Engineer: The target is an inhibitor I9 domain-containing protein from Panaeolus cyanescens, with this sequence: MDTSSTNNTSPVLTINKAENPTGEHIIAVKKDANLEDVIKLAKDPKSVTRLDIIHAFCGTFDKETLDKFLSHPDVRRVSEDGFMDD

The starting binder is a nanobody, numbered sequentially along its chain: QVQLVESGGGLVQAGGSLRLSCAASGISVSRDVMGWYRQAPGKERELVAGILSSVDLIYYADSVKGRFTISRDNAKNTVYLQMNSLKPEDTAVYYCAAIKLYPRPALYWGQGTQVTVSS

The two are predicted to dock like this:
Amino acid sequence: MDTSSTNNTSPVLTINKAENPTGEHIIAVKKDANLEDVIKLAKDPKSVTRLDIIHAFCGTFDKETLDKFLSHPDVRRVSEDGFMDD
Amino acid sequence: QVQLVESGGGLVQAGGSLRLSCAASGISVSRDVMGWYRQAPGKERELVAGILSSVDLIYYADSVKGRFTISRDNAKNTVYLQMNSLKPEDTAVYYCAAIKLYPRPALYWGQGTQVTVSS
């Protein structure tokens, strides 16, 4: 059984799920890309929180915006932010 | 409230190793963003490594990738920077940094620990 792909585009990302999601998402950007170029795709770019230490940002995004992040060539990961039981 | 206390700096020969520690209070190394910056004399502070453990995100600067490793110990609420194959260019004051995510994002800094690599 062969499952060959001839697509030369970047792999399609899926959202990494959290066990106890907060409703926010964390968008990690490739190190060679500008964080602001990805942030500006949000409907309210001023509302995002920059996580410069890990080259990422977080915020609340609708499905349309999350789909843009998932397909963006400079995005390396989209993760749900989650509560932790301590 | 939030306190970050670095330790483990010192003088080491080129090619040697050091392990830096950052003991945290008022912040969670398992839930918040943790990282290391460094500042050499006459240079701007630069990001070295960062970790957000809850989502398995780690970042390394190109200049240290493959030589430095960031890690944490949740029980001690401590973050580490293992520095191997040290070079004179790694000489700097190393700062622990954190972004406390809740209730509102805020950035915190430690006081720094000196690392000096002699040739």

Where does it sit?

Analyst: On a site of strands and loops. The target offers hydrophobic I26, A28, L51, I53, I54, F83 and M84, with charged K31, R77 and D81 nearby. Every structure and binding effect here is computed rather than measured. Each variant is compared with the parent, the best design so far.

Engineer: Does A97G, in the binder's CDR3, hold the target more firmly than the parent?

Analyst: No, less firmly, by prediction. Alanine and glycine both only graze target I53, but binder R31 loses its contact with target M84. Glycine may loosen the base of the loop, though the local contacts don't settle the cause.

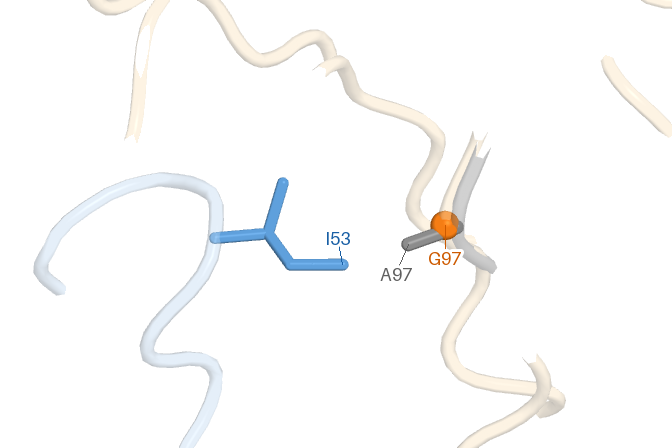
A97G beside target I53, with the old side chain in gray, the new in orange and target residues in blue. These views use one predicted model apiece and draw its polar contacts as dashes; the description keeps to bonds found in a majority of the models.

Engineer: What happens to affinity with R31N in CDR1?

Analyst: Predicted affinity rises. Arginine packs against target M84, whereas asparagine touches both F83 and M84 and hydrogen-bonds to the M84 backbone. Binder S54 also gains a hydrogen bond to the backbone of target G82, although binder V55 leaves target S79. The short amide seems better suited to this loop's backbone. R31N joins the parent.

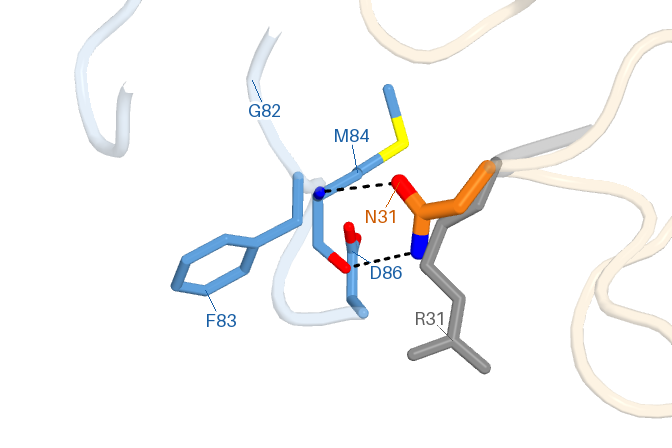
R31N with target G82, F83, M84 and D86.

Engineer: Does L57P in CDR2 make a weaker binder?

Analyst: Yes, a far weaker one is predicted. Leucine lies against target A28, I54 and R77, while the proline variant has no reliable pose. Proline probably both removes that packing and strains the neighboring backbone, which hydrogen-bonds to target R77.

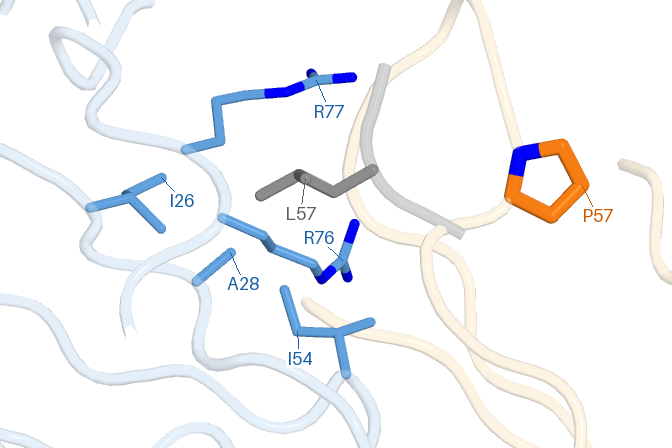
L57P laid onto the parent's pose, with target I26, A28, I54, R76 and R77.

Engineer: Does L57H improve binding over the parent?

Analyst: No, predicted binding declines sharply. Histidine keeps target A28 and I54, loses R77, and hydrogen-bonds to R76 and the I54 backbone. Binder S54 and V55 pick up packing too. Those gains apparently cannot compensate for putting a polar ring where leucine fits.

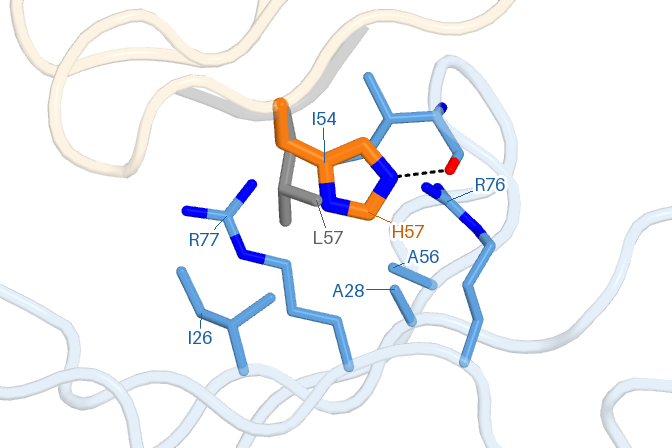
L57H among target I26, A28, I54, R76 and R77.

Engineer: Is the target held more firmly with L52Q, also in CDR2?

Analyst: No, the modelled hold is less firm. Glutamine rests on target I54 just as leucine does, and binder V55 regains target S79. The likely cost is a polar amide against a hydrocarbon side chain that offers no hydrogen bond.

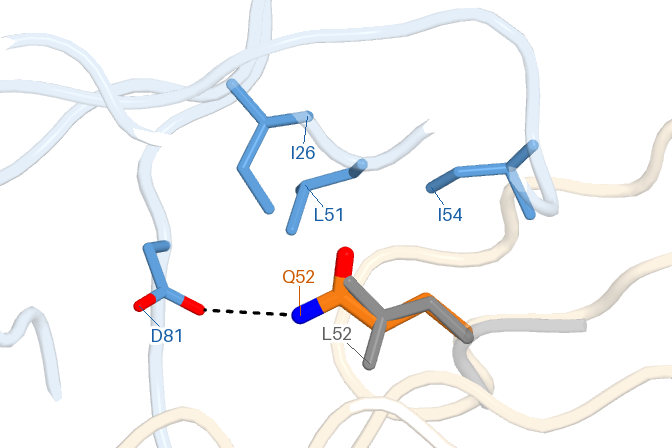
L52Q with target I26, L51, I54 and D81.

Engineer: What does D56Y, in the same loop, do to affinity?

Analyst: Computed affinity holds about steady. Both residues hydrogen-bond to target R77 through their backbone, which may explain the tolerance. Tyrosine adds packing on target M84 without clear benefit, so the parent keeps aspartate.

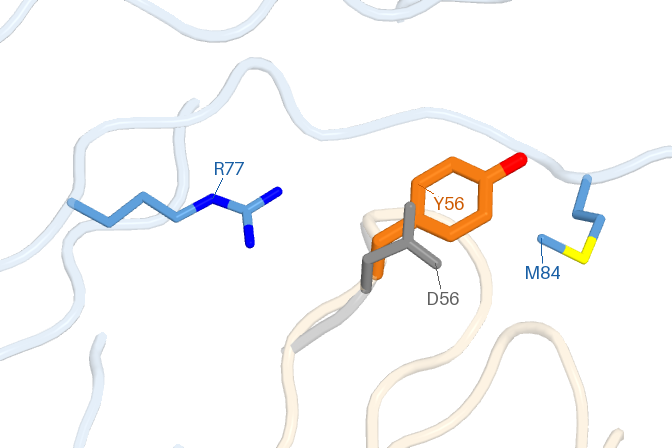
D56Y with target R77 and M84.

Engineer: Is the binder weaker with S54G in CDR2?

Analyst: Yes, weaker in the prediction. Serine hydrogen-bonds to the backbone of target G82; glycine loses that bond and merely brushes target M84. The missing hydroxyl, perhaps with added flexibility, plausibly accounts for the drop.

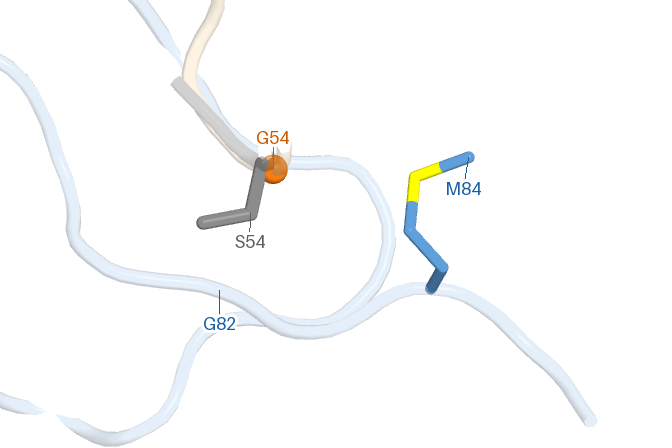
S54G with target G82 and M84.

Engineer: Compared with the parent, does Y59G in CDR2 bind better?

Analyst: No, expected binding declines steeply. Tyrosine covers target K31, I54 and H55, while glycine makes no lasting contact. Binder S54 also loses its bond to target G82. New contacts from binder V55 to target S79 and binder Y102 to target T22 seem a poor substitute for the ring's broad surface.

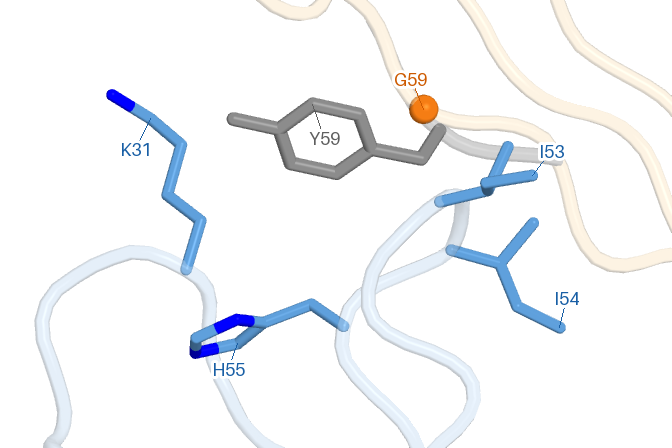
Y59G with target K31, I53, I54 and H55.

Engineer: Does I99F in CDR3 give a firmer hold?

Analyst: Yes, firmer, as modelled. Isoleucine touches target L51 and I53, while phenylalanine covers T49 and L51. Binder L101 now packs against target T49 and C58, and binder Y102 hydrogen-bonds to target E24, though binder V33 loses target L51. The larger ring may seat CDR3 better along this strand. I99F is carried forward with R31N.

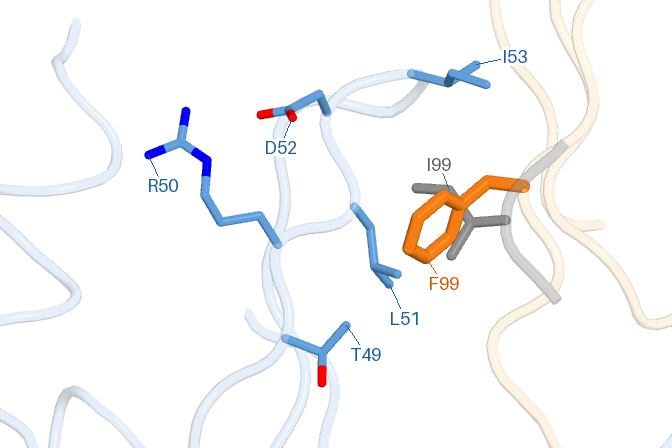
I99F along target T49, R50, L51, D52 and I53.

Engineer: How does affinity respond to L107Y in CDR3?

Analyst: Predicted affinity stays roughly level. Leucine scarcely reaches target I53 and tyrosine packs against it. Binder V33, Y37 and L47 already contact that residue, so more coverage may add little. The parent is unchanged.

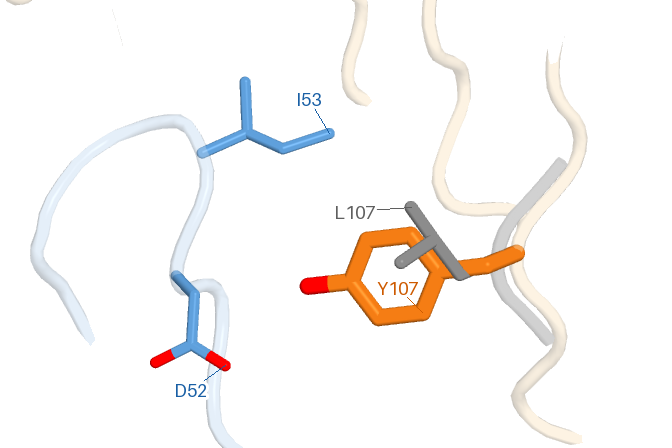
L107Y with target D52 and I53.

Engineer: Does G35R in CDR1 weaken the binder?

Analyst: Yes, it is predicted to be much weaker. Glycine sits just within reach of target I53, and with arginine no dependable pose emerges. There is probably no room for a long, charged side chain there.

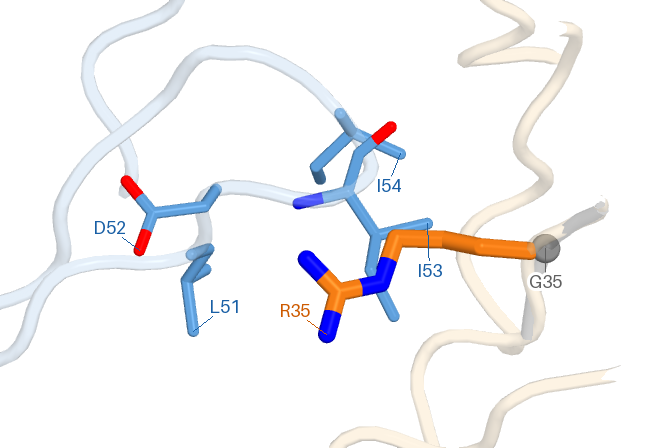
G35R laid onto the parent's pose, with target L51, D52, I53 and I54.

Engineer: Does L57P improve binding in the parent that now carries I99F?

Analyst: No, computed binding again declines sharply. Leucine's packing on target A28, I54 and R77 gives way to an uncertain pose. The change in CDR3 evidently doesn't make proline tolerable in CDR2.

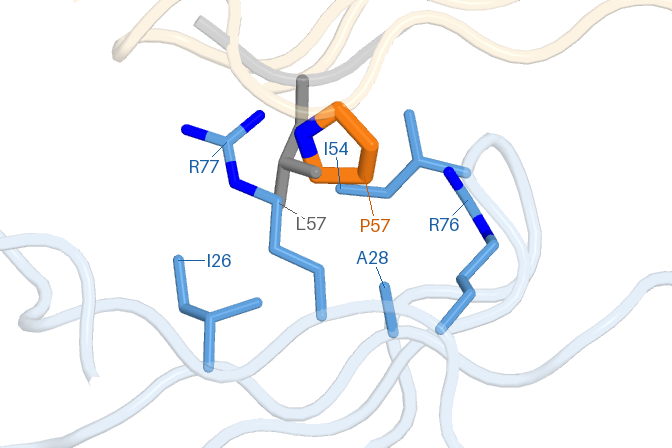
L57P laid onto the current parent's pose, with target I26, A28, I54, R76 and R77.

Engineer: Is the hold firmer with G35I?

Analyst: No, it is predicted to be far less firm. Glycine's light touch on target I53 is again replaced by no trustworthy pose. Since hydrophobic isoleucine fares as poorly as arginine, bulk is a likelier problem than charge.

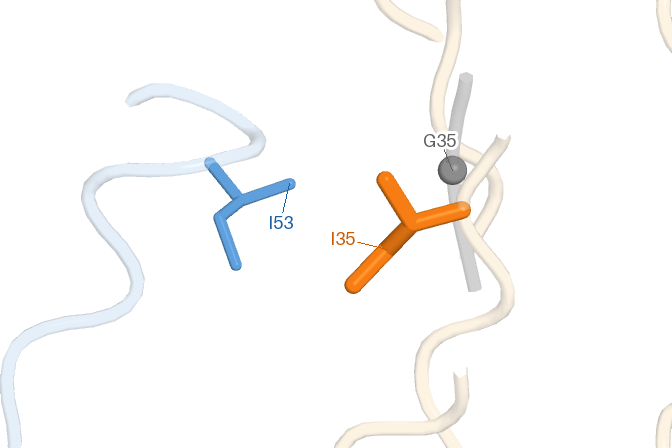
G35I beside target I53.

Engineer: What happens to affinity with L57K?

Analyst: Modelled affinity falls a long way, and the binder adopts a different pose. Instead of leucine's contacts with target A28, I54 and R77, lysine packs on target I53 and hydrogen-bonds to its backbone. A positive charge may be unwelcome beside target R77, but the theme shared with proline and histidine is the loss of leucine's hydrophobic fit.

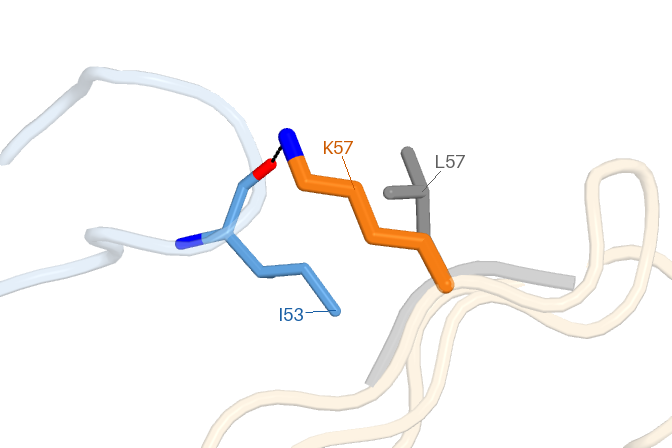
L57K with the old binder laid onto the new pose, beside target I53.

Engineer: Does S28Y in CDR1 make the binder weaker?

Analyst: Yes, weaker by prediction. Neither serine nor tyrosine keeps a stable contact with the target, so the contacts don't explain this result.

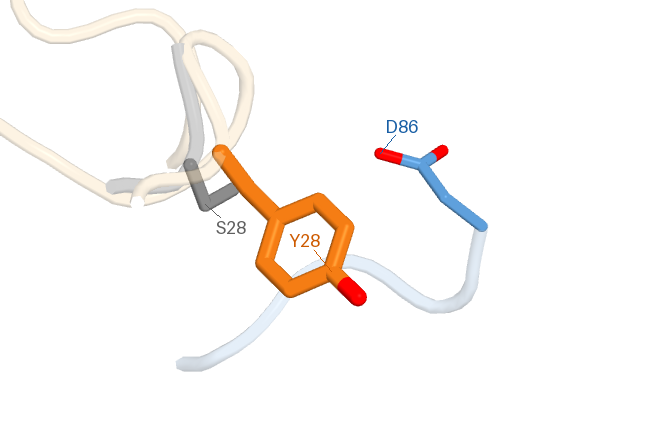
S28Y with target D86.

Engineer: Does L101R in CDR3 improve on the parent's binding?

Analyst: Yes, predicted binding improves. Leucine packs on target T49 and C58, whereas arginine lies against target L51 and forms a salt bridge with D81. Binder Y102 loses its hydrogen bond to target E24, but pairing the charges while retaining some packing appears to outweigh that. L101R is kept.

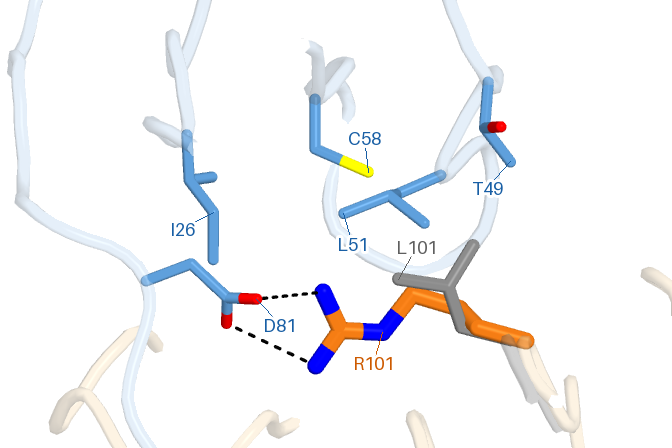
L101R with target I26, T49, L51, C58 and D81.

Engineer: Which design is best overall?

Analyst: The one with R31N, I99F and L101R. It is predicted to bind far better than the start, with a confidently modelled interface. Its sequence is: QVQLVESGGGLVQAGGSLRLSCAASGISVSNDVMGWYRQAPGKERELVAGILSSVDLIYYADSVKGRFTISRDNAKNTVYLQMNSLKPEDTAVYYCAAFKRYPRPALYWGQGTQVTVSS

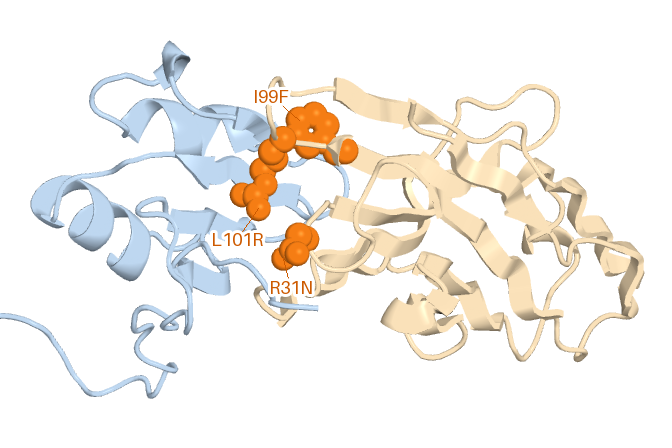
The final complex, with the target in pale blue, the binder in pale orange and the side chains changed by R31N, I99F and L101R as orange spheres.

Engineer: What does this target want from a binder?

Analyst: The predictions favor hydrophobic coverage of target I53 and I54, by binder V33, Y37, L47, L52, L57 and Y59. Among the residues tried, leucine suits 52 and 57, and 59 needs its tyrosine's broad surface. On one side, they favor short polar side chains, binder N31 and S54, bonded to the backbone of target M84 and G82. In CDR3, they favor aromatic F99 over target T49 and L51, and positive R101 paired with target D81. Binder V55 and D56 anchor to target R77 through their backbone.

They disfavor bulk at binder position 35, proline, histidine or lysine at 57, glutamine at 52, tyrosine at 28, and glycine at 54, 59 or 97. Extra packing from tyrosine at 56 or 107 brings no clear predicted gain.